The target is the putative ribosomal protein YlxQ from Eubacteriales.

Target sequence: MLLNRDAANLLGLMVRAGALVSGSQVLPAVRQKQAVLVLLASDSSQGTQKQVTDKCHYYQVECLMVEDSEALSTAIGKHNRKSVAILNAGFAKKLKEKLGVGEENGETK

Starting binder sequence: SEEFLRRLYKVMRRFNKVVKRFIADLPLEFYEAFEAWIARNRGRTFKSPYDAYEDFLREMMKDPKLRPLAEAVYRAFMRYRRQ

Here is the predicted structure of the unmutated complex.
């Protein structure tokens, strides 16, 4: 799904608030049950996608695919980041709303 | 200034780690209020980023919606500053 401006702005706030980790910190945060939501770049390798999605599934952490690693990295002020872990439920809920994953689409009947 | 703003966010992040240890994660509304406070106060001068953050907390205590949370956070912050 496309990383729009509102979602990117919210990711920036999460960085400033200390509610997001990226890079090598993502999978440890999943294993330690600190991660509430993981965003995974659609242009990451199939090996990376499998590793991240498998780990998220095992620990019951939601994982969303986003377009793309450049947009994701720019939003958080980093380079070459393929995934992020969001550590705060309120931020995760609001982010899903900005991405159109939540109730606004009317598909939760 | 940009440098002062960076130091202010650093104070907030360090303090959030303390709050998380003893109280809980602060809700999204708290961080949104902080961003709004920063925007309203962009031209003001503060002696330190600690004084700026304290001013933010005092302002939040005036908002009936946020007051109970702001009072709890203020008490924790004042204890944090003493360390």
């Amino acid at each position: 799904m496309l990383l729009n401006r509102d979602a990117a702005n919210l990711l920036g706030l999460m960085v400033r608030a200390g509610a997001l980790v990226s890079g090598s910190q993502v999978l440890p945060a999943v294993r330690q049950k600190q991660a509430v939501l993981v965003l995974l770049a659609s242009d990451s390798s199939q090996g990376t996608q499998k590793q991240v999605t498998d780990k998220c599934h095992y620990y019951q952490v939601e994982c969303l695919m986003v377009e793309d690693s450049e947009a994701l990295s720019t939003a958080i002020g980093k380079h070459n980041r393929k995934s992020v872990a969001i550590l705060n439920a309120g931020f995760a809920k609001k982010l899903k709303e900005k991405l159109g994953v939540g109730e606004e689409n009317g598909e939760t009947k | 200034s940009e440098e002062f703003l960076r130091r202010l966010y650093k104070v907030m992040r360090r303090f959030n780690k303390v709050v998380k240890r003893f109280i809980a994660d602060l809700p999204l509304e708290f961080y949104e209020a902080f961003e709004a406070w920063i925007a309203r106060n962009r031209g003001r001068t503060f002696k330190s980023p600690y004084d700026a953050y304290e001013d933010f907390l005092r302002e939040m205590m005036k908002d009936p919606k946020l007051r109970p949370l702001a009072e709890a956070v203020y008490r924790a912050f004042m204890r944090y500053r003493r360390q």

All structures and binding changes described here are computational predictions, not experimental observations.

## Mutant 1

What happens when the starting binder takes Y9L and R13A in helix 1, plus L26M in the following loop?

Result: The substitutions are predicted to destabilize the complex. Originally, binder Tyr9 hydrogen-bonds to target Arg16, binder Arg13 lies against target Arg16, Ala17 and Gly18, and the backbone of binder Leu26 hydrogen-bonds to target Asn88. The mutant cannot be placed reliably, so its contacts are unknown, but losing the hydroxyl and the long arginine chain may loosen helix 1.

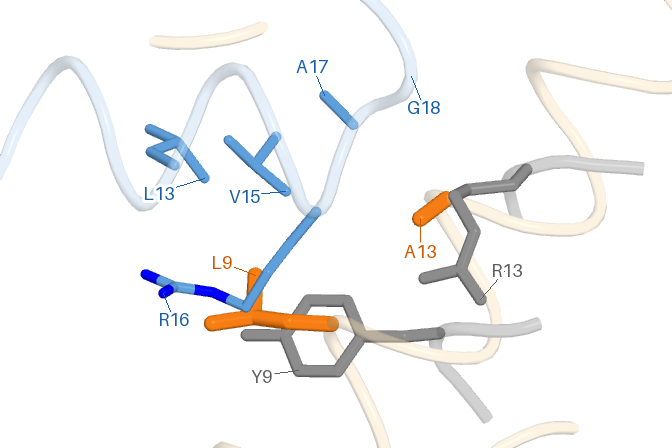
Binder substitutions R13A and Y9L near target Val15, Arg16, Ala17 and Gly18, with old side chains gray, new ones orange and target residues blue. Each close-up shows one of several predicted models, with close polar atoms joined by dashes; the text goes by what most predictions agree on, which may be fewer bonds.

## Mutant 2

How does the starting binder respond to M12V in helix 1 with L28E and Y31N in helix 2?

Result: The complex is predicted to be destabilized, and no dependable binding geometry emerges. Beforehand, binder Met12 touches target Ala17, binder Leu28 meets target Phe91 and Lys94, and binder Tyr31 covers target Leu13, Ala17 and Phe91. Glutamate and asparagine probably suit this largely nonpolar patch poorly.

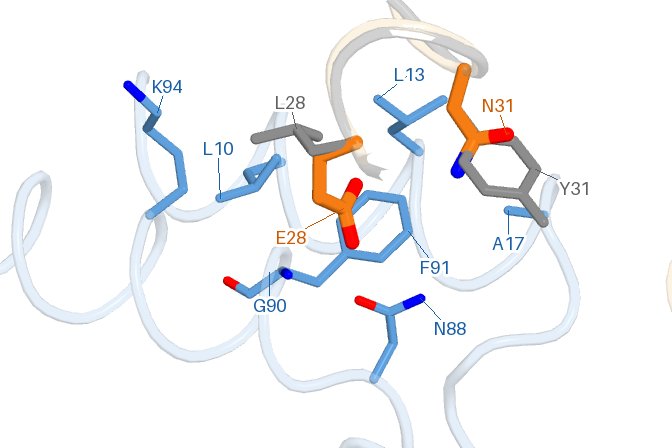
Binder L28E and Y31N, overlaid on the earlier pose, near target Leu13, Ala17, Phe91 and Lys94.

## Mutant 3

What follows from combining R13E in helix 1 with Y31G and E35L in helix 2?

Result: This combination is predicted to destabilize the complex, leaving the binder's position uncertain. Glycine removes the ring of binder Tyr31, and leucine cannot reproduce the salt bridge from binder Glu35 to target Arg16. Either loss could matter, as could the charge reversal at binder position 13.

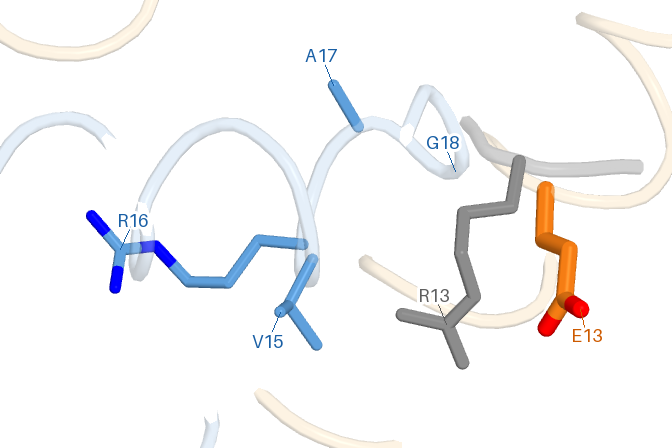
Binder R13E, overlaid on the earlier pose, beside target Val15 through Gly18.

## Mutant 4

What if R13E is paired with K20G, also in helix 1?

Result: Destabilization is predicted, with no trustworthy pose. Binder Lys20 only grazes target Gln34, whereas binder Arg13 rests along target Arg16 through Gly18. Glutamate may sit poorly near the backbone carbonyls where that target helix ends, and glycine may weaken the binder's own helix.

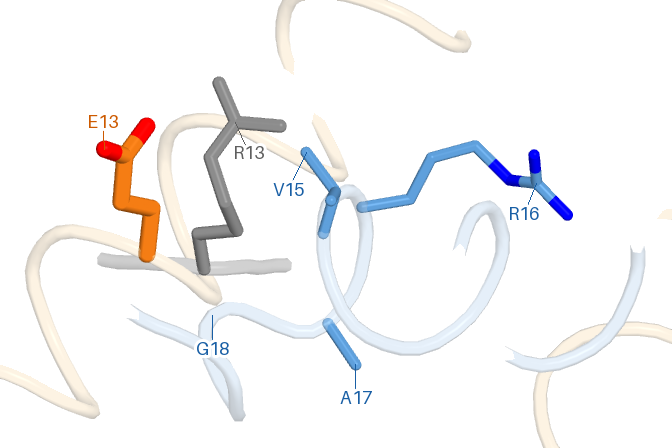
Binder R13E with target Val15, Arg16, Ala17 and Gly18.

## Mutant 5

How do the neighboring helix 1 substitutions M12Q and R13E fare?

Result: They are predicted to destabilize the complex, so the starting binder remains the running best. Both original side chains touch target Ala17, and their replacements cannot be located with confidence. Every mutant containing R13E has fared worse, which suggests that negative charge is unwelcome here, although R13E is never tested alone.

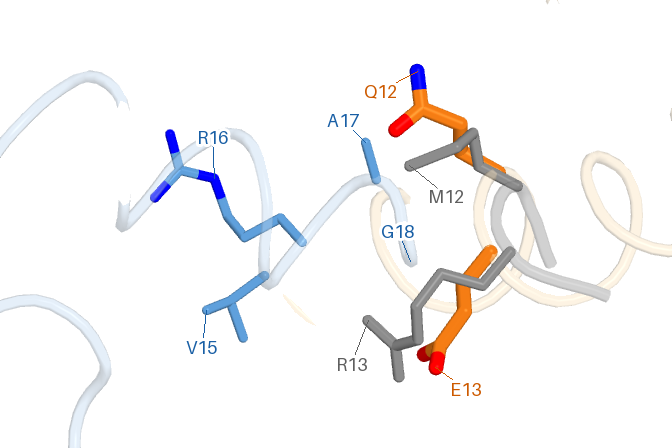
Binder R13E and M12Q beside target Val15 through Gly18.

## Mutant 6

What is the effect of R13Q in helix 1 together with the loop substitution D63N?

Result: The pair is predicted to stabilize the complex, and this mutant becomes the running best. Where arginine only packed, binder Gln13 hydrogen-bonds to the backbone of target Val15 and Arg16 while still touching Arg16 and Gly18. Binder Tyr31 loses its contact with target Leu13. Binder position 63 has no lasting target contact before or after, so the likelier explanation is a neutral amide satisfying exposed backbone groups at the end of the target helix.

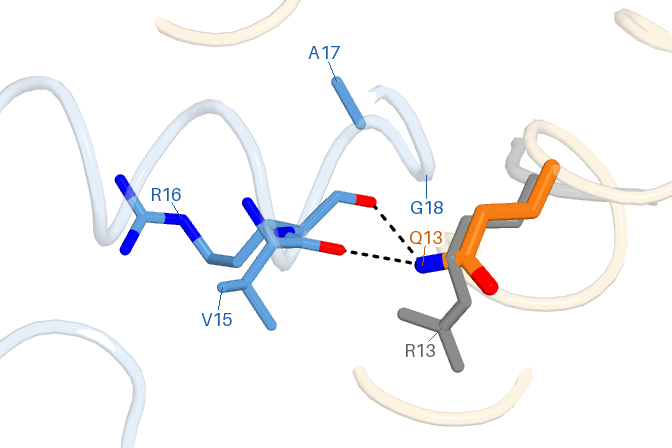
Binder R13Q next to target Val15, Arg16, Ala17 and Gly18.

## Mutant 7

Building on mutant 6, what do Y9V in helix 1 and L26H in the loop do?

Result: They are predicted to destabilize the complex greatly, and the binder has no reliable placement. Valine may be too short to reach target Arg16 as binder Tyr9 does, and it favors helices less. Binder Leu26 bonds to target Asn88 through its backbone, so any harm histidine does to that bond would be indirect.

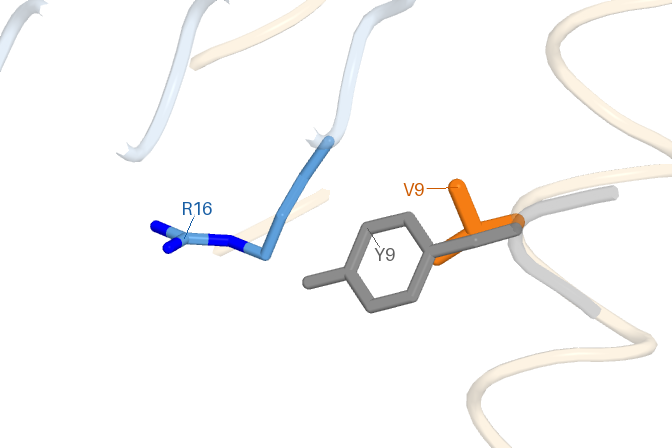
Binder Y9V, overlaid on the earlier pose, with target Arg16.

## Mutant 8

How does the running best respond to E32D and E35Q in helix 2?

Result: Strong destabilization is predicted, without a credible pose. Binder Glu32 has no steady partner on the target at this stage, but binder Glu35 touches target Leu13 and forms a salt bridge with target Arg16. Glutamine keeps the size and drops the charge, making that bridge the leading suspect.

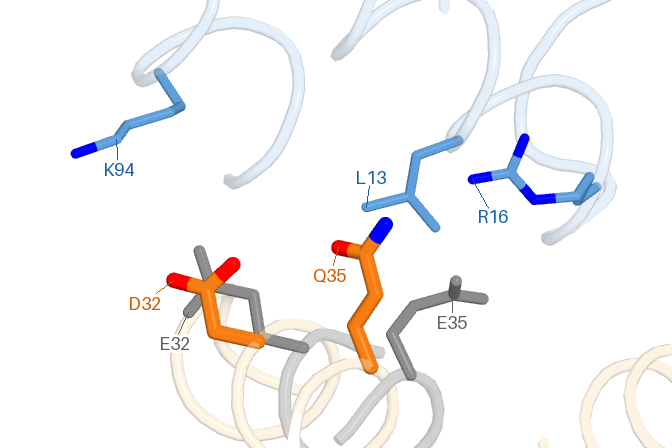
Binder E35Q and E32D with target Leu13, Arg16 and Lys94.

## Mutant 9

What comes of adding aromatic rings through M12F in helix 1 and L28Y in helix 2?

Result: The rings are predicted to destabilize the complex. Binder Phe12 keeps methionine's contact with target Ala17, and binder Tyr28 reaches target Leu10 as well as Phe91 and Lys94. Binder Gln13 also gains contact with target Ala17, and binder Tyr31 a hydrogen bond to target Asn88. These added contacts do not explain the decline.

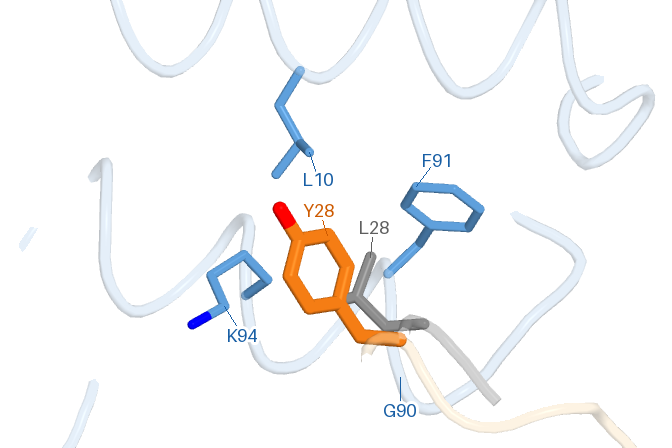
Binder L28Y among target Leu10, Gly90, Phe91 and Lys94.

## Mutant 10

What happens with D25Q in the loop and Y31W and E35L in helix 2?

Result: The complex is predicted to be greatly destabilized, and its arrangement is uncertain. Binder Asp25 only brushes target Leu87, Asn88 and Ala89. More plausible causes are the loss of binder Glu35's salt bridge to target Arg16, or tryptophan crowding the space that binder Tyr31 fills against target Ala17 and Phe91.

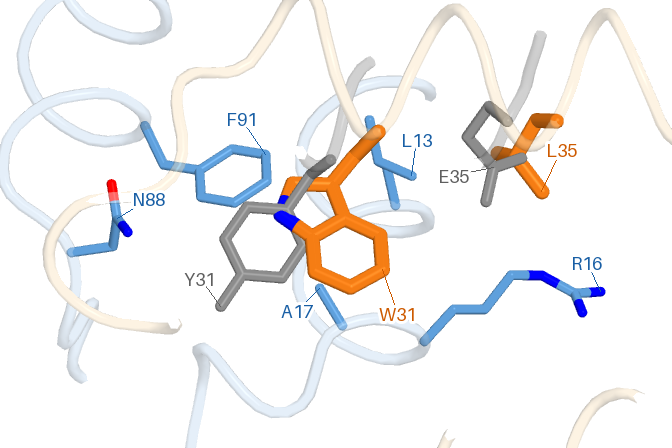
Binder Y31W and E35L near target Leu13, Arg16, Ala17 and Phe91.

## Mutant 11

How do L28V in helix 2 and A76L in helix 4 affect the complex?

Result: They are predicted to stabilize it greatly, and both join the running best. Binder Val28 retains leucine's contacts with target Phe91 and Lys94 and adds Gly90. Binder Asp25 now rests against target Asn88, and binder Tyr31 regains target Leu13. The shorter side chain may let the surfaces sit closer. Binder position 76 makes no steady target contact in either form, though leucine could help through the binder's fold.

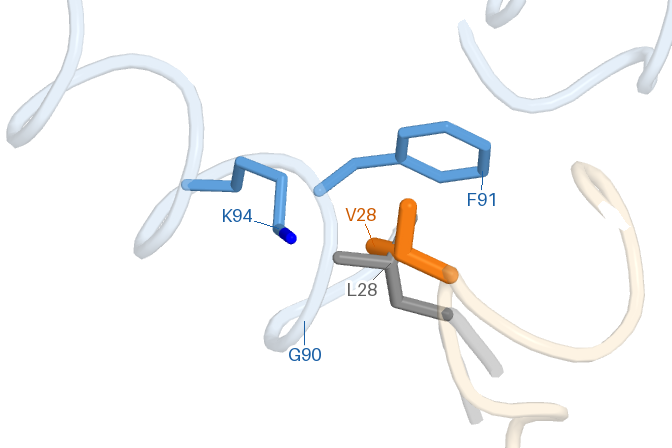
Binder L28V beside target Gly90, Phe91 and Lys94.

## Mutant 12

Starting from mutant 11, what do M12Q and V19A in helix 1 bring?

Result: The prediction is a destabilized complex. Binder Gln12 trades methionine's packing against target Ala17 for a hydrogen bond to the backbone of target Arg16, and binder Asn16 gains one to the backbone of target Ala17. Binder position 19 has no persistent target contact either way. The contacts leave the cause unclear, although alanine might weaken packing within the binder.

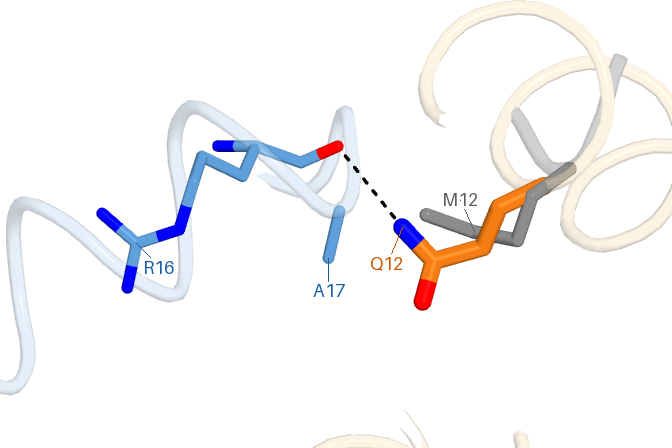
Binder M12Q with target Arg16 and Ala17.

## Mutant 13

What if Y9N in helix 1 accompanies L26M in the loop?

Result: These substitutions are predicted to destabilize the complex. Binder Asn9 scarcely reaches target Arg16, against which the tyrosine lay. Binder Met26 preserves the backbone bond to target Asn88, but binder Asp25 loses its packing there, and binder Lys20 loses a hydrogen bond to the backbone of target Leu87. Both the missing ring and a shifted loop could contribute.

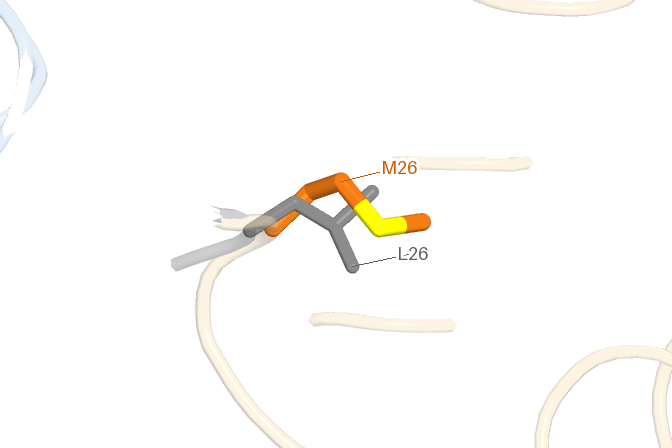
Binder L26M, with no target residue near enough to be drawn.

## Mutant 14

What is the outcome of M12Q and N16Q in helix 1 with A36E in helix 2?

Result: Together they are predicted to stabilize the complex, and all three are carried forward. Binder Gln12 again exchanges packing on target Ala17 for a bond to the backbone of target Arg16. Binder Asn16 hardly met target Ala17, while the longer Gln16 hydrogen-bonds to the backbone of target Gly18. Binder position 36 has no steady target contact before or after. Since M12Q also appears in mutants 5 and 12, the outcome seems to depend on the substitutions that accompany it.

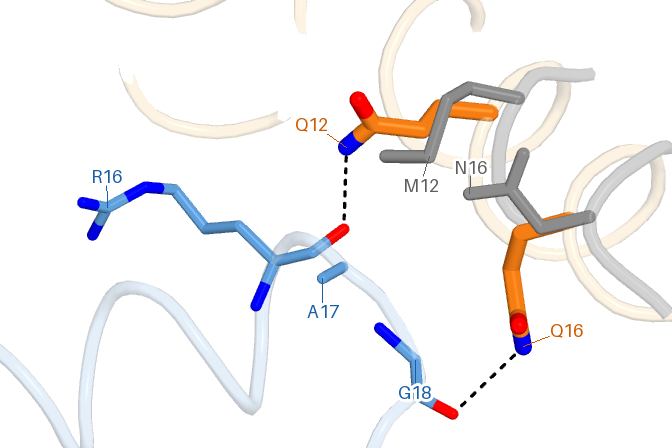
Binder M12Q and N16Q alongside target Arg16, Ala17 and Gly18.

## Mutant 15

With mutant 14 as the running best, what do K47R in a loop and M61L in helix 3 do?

Result: Predicted stability is essentially unchanged, and neither substitution is kept. Neither binder position engages the target consistently with its old or new side chain, and both replacements preserve the original chemical character.

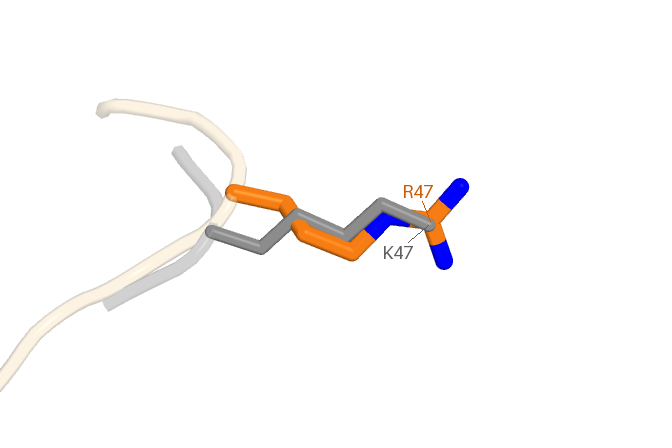
Binder K47R, with no target residue close enough to appear.

## Mutant 16

What happens when Q13R and V28L restore two starting residues in helices 1 and 2?

Result: The reversal is predicted to destabilize the complex sharply. Binder Arg13 lies along target Arg16, Ala17 and Gly18 without glutamine's hydrogen bonds, and binder Leu28 keeps target Phe91 and Lys94 but misses Gly90. Binder Glu35 also stops packing against target Arg16. Because D63N and A76L remain, this supports the joint importance of binder Gln13 and Val28, without separating their shares.

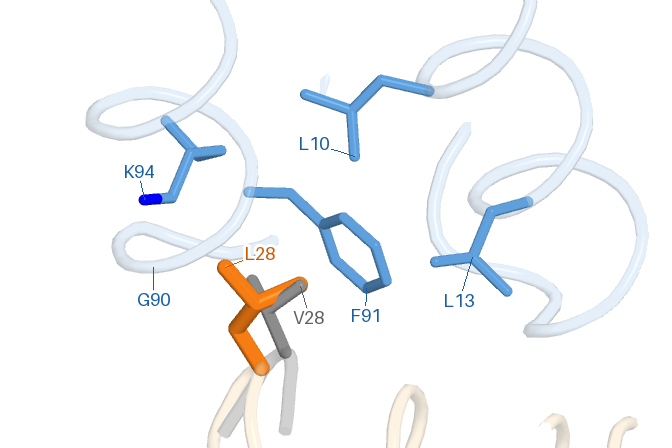
Binder V28L near target Leu10, Leu13, Gly90, Phe91 and Lys94.

## Mutant 17

How does the running best fare with Y31R and E35D in helix 2?

Result: A large destabilization is predicted, and the binder cannot be positioned reliably. Arginine puts a charge where binder Tyr31 covers the nonpolar target residues Leu13, Ala17 and Phe91. Aspartate keeps the charge of binder Glu35 but may be too short to pair as well with target Arg16.

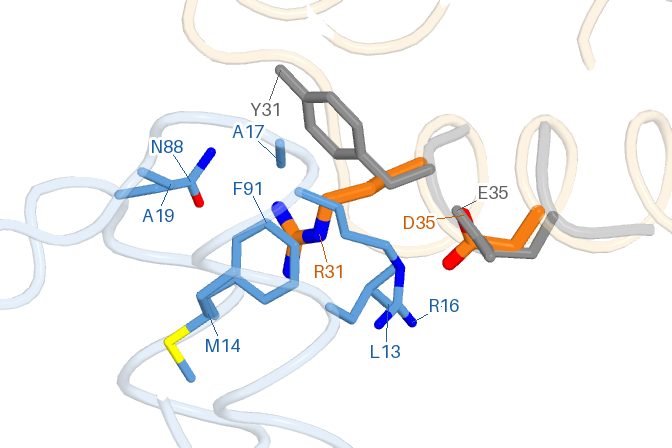
Binder Y31R and E35D, overlaid on the earlier pose, near target Leu13, Arg16, Ala17 and Phe91.

## Mutant 18

What follows from Y9E in helix 1 and Y31M in helix 2?

Result: The pair is predicted to destabilize the complex severely, with no dependable pose. It removes the binder rings lying against target Arg16 and against target Leu13, Ala17 and Phe91. Glutamate could in principle attract arginine, and methionine is nonpolar, so the broad, flat shape of one or both tyrosines may be what is missed.

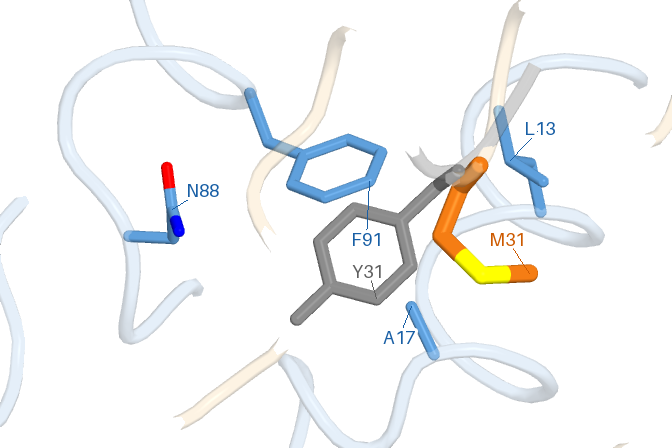
Binder Y31M with target Leu13, Ala17, Asn88 and Phe91.

## The overall best

Mutant 14 is the best design, carrying M12Q, R13Q, N16Q, L28V, A36E, D63N and A76L. Its interface is modelled with confidence, and its complex is predicted to be far more stable than the starting one.

Final binder sequence: SEEFLRRLYKVQQRFQKVVKRFIADLPVEFYEAFEEWIARNRGRTFKSPYDAYEDFLREMMKNPKLRPLAEAVYRLFMRYRRQ

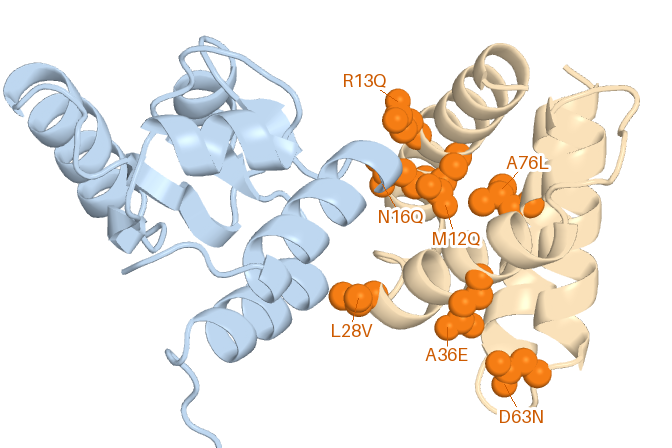
The whole final complex, with the target pale blue, the binder pale orange and side chains that differ from the start as orange spheres.

## What the target wants

Along binder helix 1, the predictions favor neutral amides that reach the target backbone from Val15 to Gly18: glutamine at position 13 and, less certainly, at 12 and 16 together. They also favor keeping binder Tyr9 against target Arg16.

On binder helix 2, they favor a compact nonpolar Val28 against target Gly90, Phe91 and Lys94, an aromatic Tyr31 over target Leu13, Ala17 and Phe91, and a negatively charged Glu35 paired with target Arg16. Supporting contacts in the final model link binder Lys20 to the backbone of target Leu87, binder Asp25 and the Leu26 backbone to target Asn88, and binder Glu32 to target Lys94 through a salt bridge.

The predictions disfavor mutants with a charged residue at binder position 13, a bulky or acidic one at 28, or a replacement for Tyr9, Tyr31 or Glu35. Since every mutant combines substitutions, each of these single-position preferences remains an inference.